Designing a minibinder for an Asanoa TrkA C-terminal domain

The target is a TrkA C-terminal domain-containing protein from Asanoa.

Target sequence: MFVERTLLPGVGASHAVTTGRRQRIGVVAHHSGQRDVILYDPDDPGRAAATVALDGREARQVAELLAGTVAVDQLDTSVWRIRVPATSPYIGRLLPRGTPEVVVVVRADRAIAPHGDLTLLAGDLLVVVGDRTAVDKLAHALG

Starting binder: SKEELSKKVEILEDQLGEFQKAFQSAKRRLRRLHKKKGGKNEEKFEKAMAILQEIQEQFEEPNKKRIEEAEEALERQ

Predicted complex (target, then binder):
Amino acid sequence: MFVERTLLPGVGASHAVTTGRRQRIGVVAHHSGQRDVILYDPDDPGRAAATVALDGREARQVAELLAGTVAVDQLDTSVWRIRVPATSPYIGRLLPRGTPEVVVVVRADRAIAPHGDLTLLAGDLLVVVGDRTAVDKLAHALG
Amino acid sequence: SKEELSKKVEILEDQLGEFQKAFQSAKRRLRRLHKKKGGKNEEKFEKAMAILQEIQEQFEEPNKKRIEEAEEALERQ
Repeated sequence: MFVERTLLPGVGASHAVTTGRRQRIGVVAHHSGQRDVILYDPDDPGRAAATVALDGREARQVAELLAGTVAVDQLDTSVWRIRVPATSPYIGRLLPRGTPEVVVVVRADRAIAPHGDLTLLAGDLLVVVGDRTAVDKLAHALG
Repeated sequence: SKEELSKKVEILEDQLGEFQKAFQSAKRRLRRLHKKKGGKNEEKFEKAMAILQEIQEQFEEPNKKRIEEAEEALERQ
């Protein structure tokens, strides 16, 4: 995926990407901290079809939803999937031990046994066994 | 090339094997947790084991499809 960057003198910077379904979405980052999310018109690529203005806090909340600062998916009362975000403070650190029990790490479509000195990388998918309280604590720690 | 596709099939098959090994290890680990709790609540253990099996199958299906696609491409060479 290719990111197009445009500097907007006096305002900030604009970044846009074109998705695999040929949809174009952009973000204008204002020097004020405001973020505008733009959906571009597929029939007129320079024209905004929709714009949403977000303050800094709202932008952080939307970013968390999109990236899923930690994406937790409950598969059963005891089995969960947790995705390590690129912003995690655990990148490069050892896999947390204890509760909830990490039973497999999926990385780049490969399953890795959680043995030895395995360190976490961005995008790692942890399959864990434990209760909701334990999972929520781990998810909070992973960022 | 035929060599490139053949190597791709080998890599994908190795990846599928690693998925299978990891989930087998995960099932053994779940059994150890169950034994550590004195084997209590067998129904919850069996449900957790069944869900882990279902997760394994979900990860295996995309890899099997990639292998099939690579093998079909190899046959067309």

All structures here are modeled, so every effect on binding is a prediction, not a measurement.

Could Leu52→Phe, in the binder's second helix, weaken its grip on the target? Yes, the predicted grip loosens. Neither the starting design nor this aromatic variant settles into a reliable pose, so contacts cannot say why.

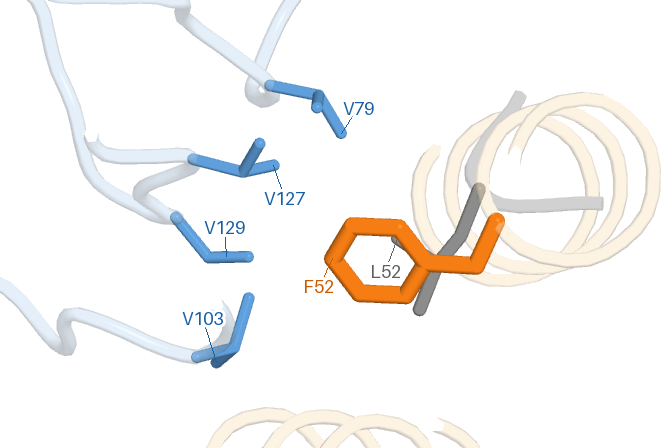
Leu52→Phe near target Val79, Val103, Val127 and Val129, with the old side chain gray, the new one orange and the target's residues blue. Throughout, dashed lines are the polar contacts of just the one model drawn; the text counts only contacts that most of the models share.

How does Phe23→Val + Ile51→His compare with the starting design? It probably underperforms. The changes shrink a hydrophobic side chain in the first helix and make one in the second more polar, but placement on the target remains uncertain.

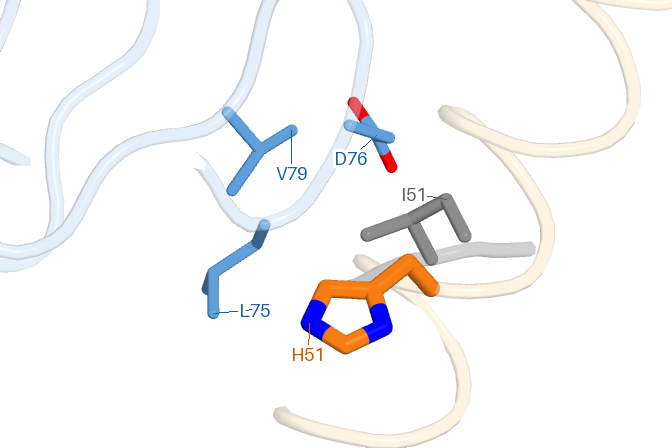
Ile51→His with target Leu75, Asp76 and Val79.

Is Ala48→His better, worse or a tie? Worse, in the prediction. A polar ring replaces a methyl group in the second helix, again with no dependable pose to interpret.

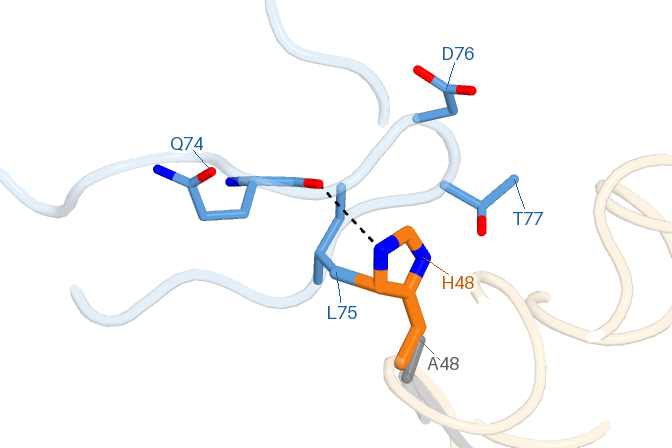
Ala48→His with target Gln74, Leu75, Asp76 and Thr77, the old binder overlaid on the new pose.

What is the verdict on Ala48→Thr + Leu52→Phe? Detrimental, as modeled. The pose is still unresolved, and since Phe52 already fares worse alone, this says little about threonine.

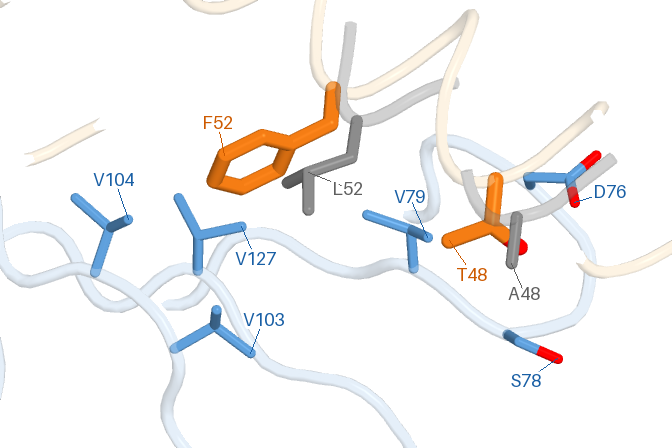
Ala48→Thr + Leu52→Phe with target Asp76, Ser78, Val79, Val103, Val104 and Val127.

Could Leu33→Met + Asn63→Gln cost the binder some grip? No, the predicted grip tightens, and a credible pose appears. Met33, in the first helix, packs against target Val129, while Gln63, in the second, makes no lasting contact. Flexible methionine may fit this surface more easily than leucine, though neither change is tried alone. This variant becomes the working design.

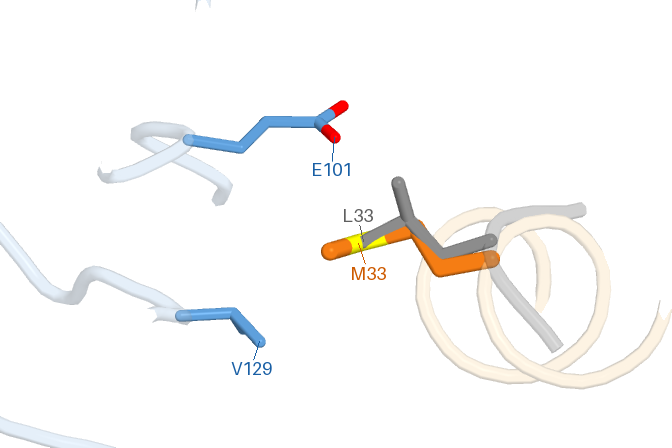
Leu33→Met with target Glu101 and Val129.

How does Gln15→His + Phe23→Glu measure up to the working design? It probably falls short, and the pose becomes uncertain. In the first helix, Gln15 only grazes target Arg110, but Phe23 rests on target Val104. Putting a charge against that valine is a plausible cause.

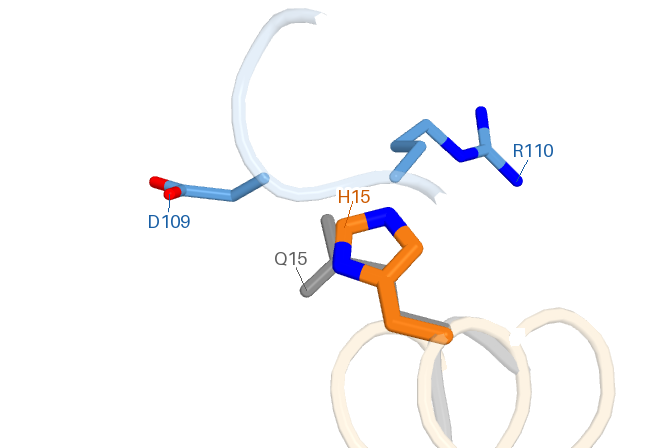
Gln15→His with target Asp109 and Arg110, the variant overlaid on the earlier pose.

Better, worse or a tie for Arg29→Trp + Lys47→Glu? The prediction is worse, with no clear pose. Arg29, in the first helix, packs on target Glu101 and Val103, forms a salt bridge with that glutamate and hydrogen-bonds to the backbone of target Val102. Tryptophan cannot supply its charge. The other change puts an acid where Lys47 brushes target Asp76, so either could hurt.

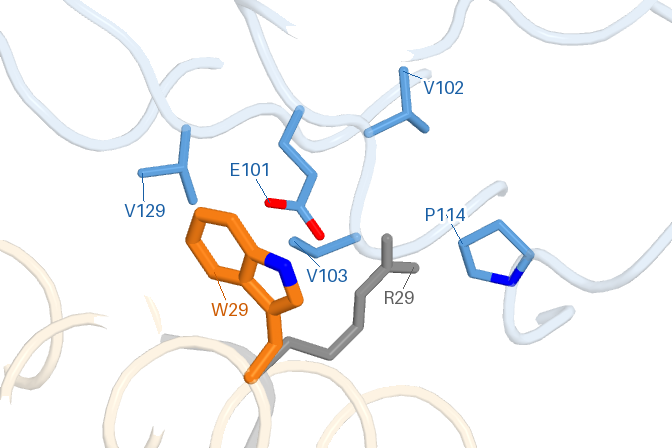
Arg29→Trp with target Glu101, Val102, Val103, Pro114 and Val129, the variant overlaid on the earlier pose.

Where does Ala26→Gly + Ala48→Phe land? It is predicted to be detrimental, and the pose loses definition. Ala26 sits against target Val103, and glycine removes that methyl group while tending to destabilize helices. Ala48 just reaches target Ser78 and Val79, where a large ring may not fit.

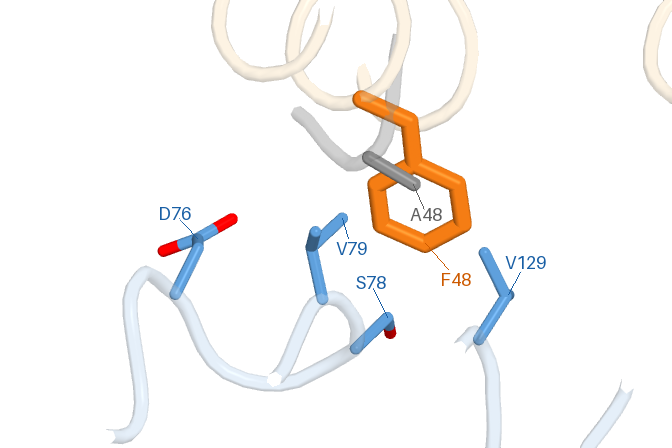
Ala48→Phe with target Asp76, Ser78, Val79 and Val129.

Might Ile51→Thr loosen the binder's hold? No, the predicted hold stays about as before. Ile51 packs on target Asp76 and Val79. Threonine keeps both contacts, reaches target Leu75 and hydrogen-bonds to the aspartate, perhaps offsetting its smaller hydrophobic surface. The working design keeps isoleucine.

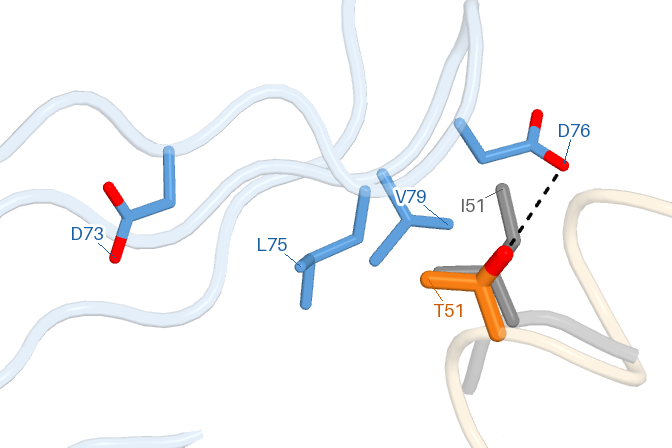
Ile51→Thr with target Asp73, Leu75, Asp76 and Val79.

How does Ala26→Val compare with the working design? It probably underperforms by a wide margin, and no reliable pose survives. Alanine's fit against target Val103 seems to leave no room for a branched side chain.

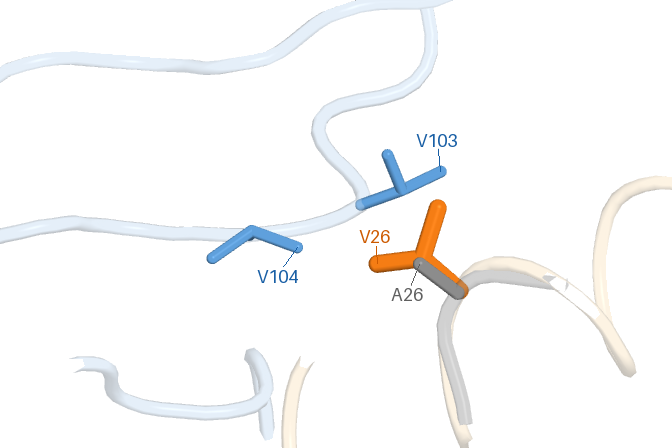
Ala26→Val with target Val103 and Val104, the variant overlaid on the earlier pose.

Is Lys65→Gln a gain, a loss or a tie? Roughly a tie, as computed. Neither side chain at this second-helix position steadily touches the target, and lysine stays.

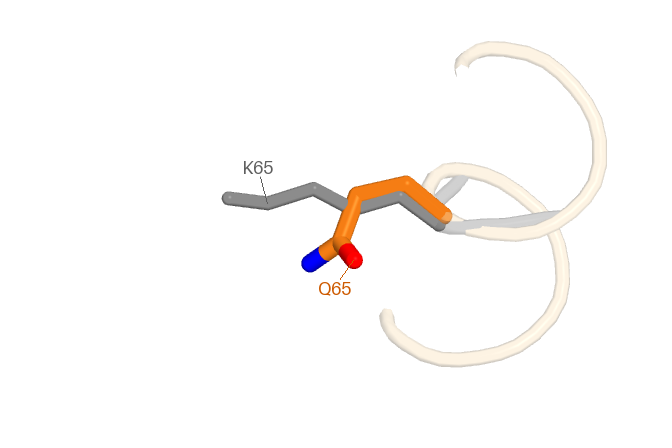
Lys65→Gln, the old binder overlaid on the new pose, with no target residue near enough to draw.

What is the verdict on Glu18→Ser? Strongly beneficial, in the prediction. Glu18, in the first helix, forms a salt bridge with target Arg110, whereas serine hydrogen-bonds to the backbone of target Ala111. Binder Asp14 takes over the salt bridge, and binder Gln15 now packs on target Asp109 and Arg110. The shorter side chain may let the helix sit closer, showing that a salt bridge can be worth giving up. Ser18 joins the working design.

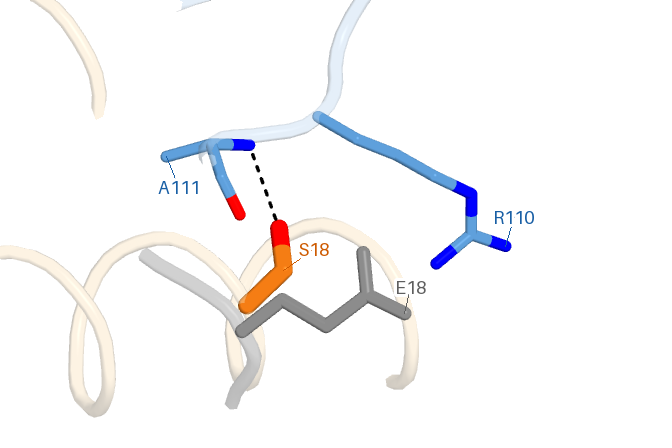
Glu18→Ser with target Arg110 and Ala111.

Could Ser18→Glu + Leu30→Ile cost the binder some grip? Yes, the predicted grip loosens sharply and the pose is no longer dependable. Restoring glutamate undoes a large gain, which may be explanation enough. Leu30 packs on target Val129 from the first helix, but isoleucine's own effect there is unknown.

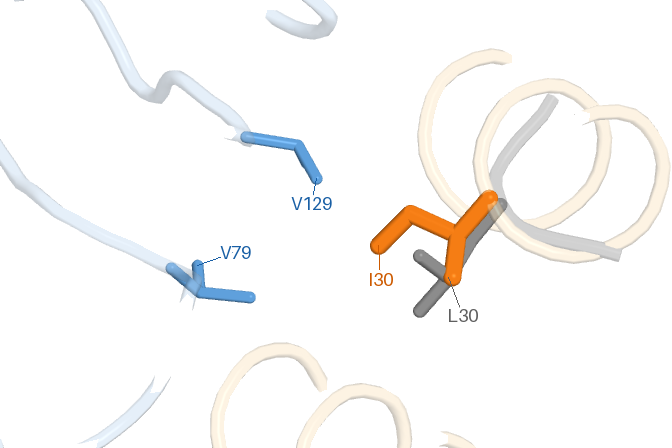
Leu30→Ile with target Val79 and Val129, the variant overlaid on the earlier pose.

How does Ser18→Asp + Gln58→Ser fare against the working design? Probably far worse. Asp18 trades serine's backbone hydrogen bond for a salt bridge with target Arg110, while Ser58, in the second helix, loses glutamine's hydrogen bond to target Arg81. Binder Gln15 and Ala22 also lose their packing on target Asp109 and Ile112, respectively. Both changes could contribute.

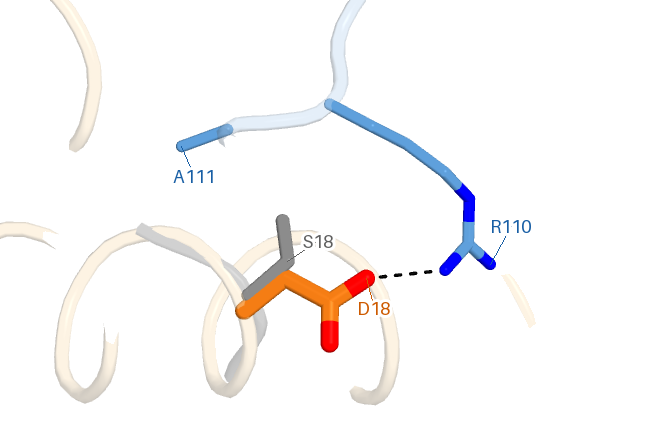
Ser18→Asp with target Arg110 and Ala111.

Better, worse or a tie for Gln15→Asn + Ser18→Glu? Much worse, as modeled. Asn15 hydrogen-bonds to target Arg110 in place of glutamine's packing, and Glu18 only skims target Ala111. Binder Phe23 and Gln63 pick up contacts, but Asp14 loses its salt bridge, Phe19 leaves target Val106 and Ala22 leaves target Ile112. An acid at position 18 again seems to unsettle the helix, though Asn15 may share the blame.

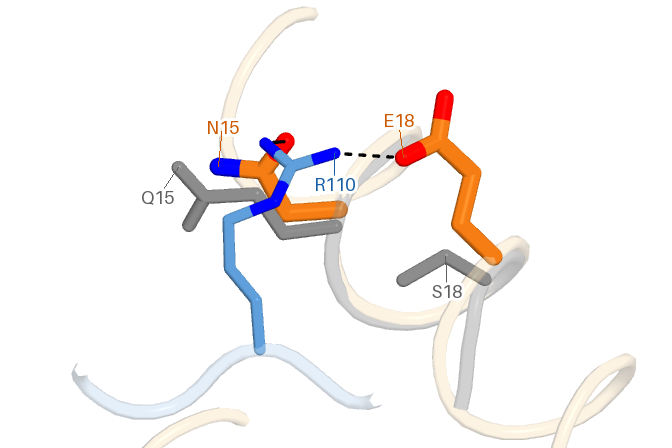
Gln15→Asn + Ser18→Glu with target Arg110, the old binder overlaid on the new pose.

What should we make of Asp14→Glu + Ala22→Leu? It is predicted to be highly detrimental, leaving no trustworthy pose. Asp14 pairs with target Arg110, and Ala22 nestles against target Ala111 and Ile112. Glutamate keeps the charge, so crowding by leucine is the likelier, though unisolated, cause.

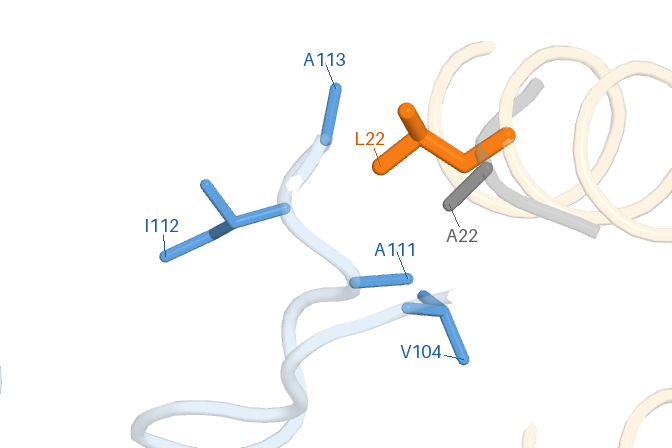
Ala22→Leu with target Val104, Ala111, Ile112 and Ala113.

Might Lys27→Arg + Phe59→Tyr weaken the binder's hold? Yes, the predicted hold is far weaker. Position 27 makes no steady contact either way, and Tyr59, in the second helix, packs on target Val106 and Leu125 as phenylalanine does. Yet the pose shifts, and binder Asp14, Gln15 and Phe19 each lose a contact. The added hydroxyl may sit poorly on this hydrophobic patch, but the contacts do not settle it.

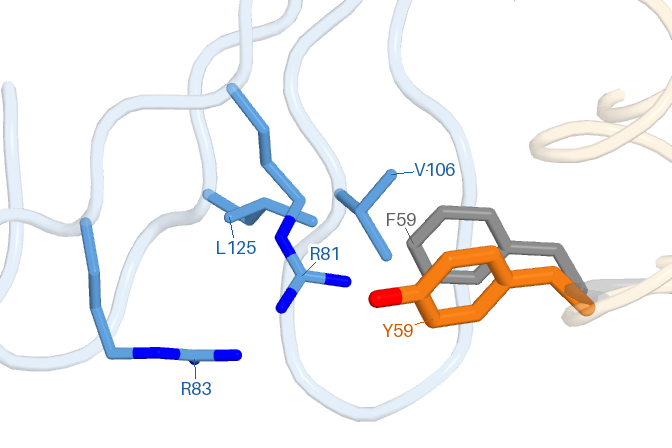
Phe59→Tyr with target Arg81, Arg83, Val106 and Leu125, the old binder overlaid on the new pose.

How does Lys47→Leu + Ala48→Ile compare with the working design? It probably outperforms it. Position 47 has no lasting target contact before or after, while Ile48 packs on target Thr77, where alanine only brushed Ser78 and Val79. Binder Ile55 moves from target Arg81 and Val127 to Val79, and Met33 leaves target Val129. A medium-sized aliphatic side chain may suit position 48 better than the rings or threonine tried earlier, though Leu47 could also contribute. Both changes are kept.

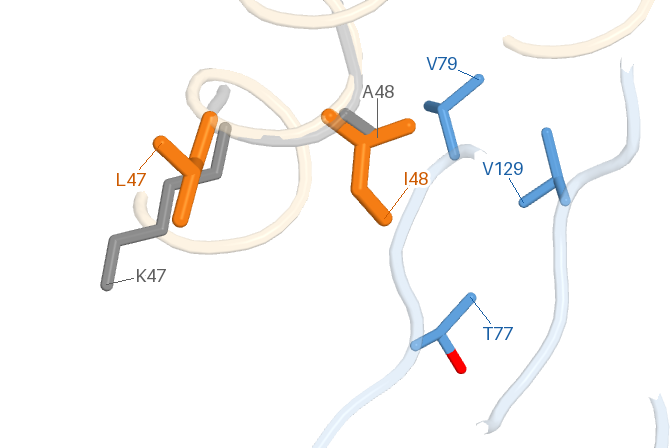
Lys47→Leu + Ala48→Ile with target Thr77, Val79 and Val129, the old binder overlaid on the new pose.

The best design overall carries Glu18→Ser + Leu33→Met + Lys47→Leu + Ala48→Ile + Asn63→Gln. It has a confidently modeled interface and is predicted to bind far better than the start.

Final binder: SKEELSKKVEILEDQLGSFQKAFQSAKRRLRRMHKKKGGKNEEKFELIMAILQEIQEQFEEPQKKRIEEAEEALERQ

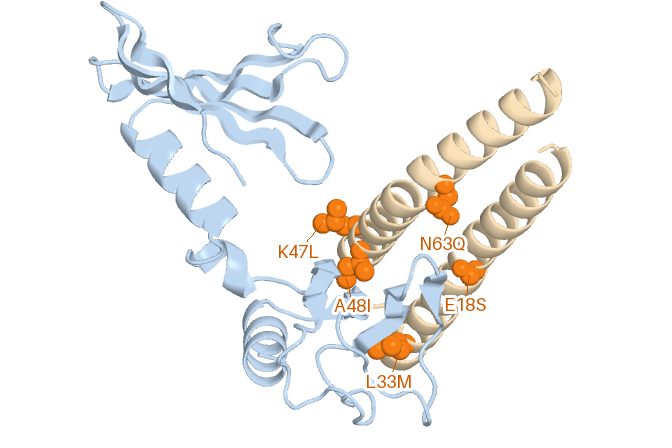
The final complex, with the target pale blue, the binder pale orange and side chains that differ from the start as orange spheres.

The predictions favor hydrophobic side chains covering this target's valine-rich strands: binder Phe19 and Phe59 on Val106, Phe23 on Val104, Leu30 on Val129, and Ile51 and Ile55 on Val79, with Ile48 reaching loop residue Thr77 and Met33 ending up against Glu101. Threonine also serves at binder position 51.

Along the first helix they favor small residues: Ser18 bonding to the backbone of target Ala111, Ala22 against target Ala111 and Ile112, and Ala26 against target Val103. Polar partners complete the interface, with binder Asp14 and Gln15 meeting target Arg110, Arg29 meeting Glu101, Lys44 meeting Asp76 and Gln58 meeting Arg81.

The clearest things to avoid are glutamate at binder position 18 and valine at 26. On evidence from paired changes, the predictions also discourage aspartate at 18, bulk at 22, a charge at 23, tyrosine at 59 and giving up Arg29.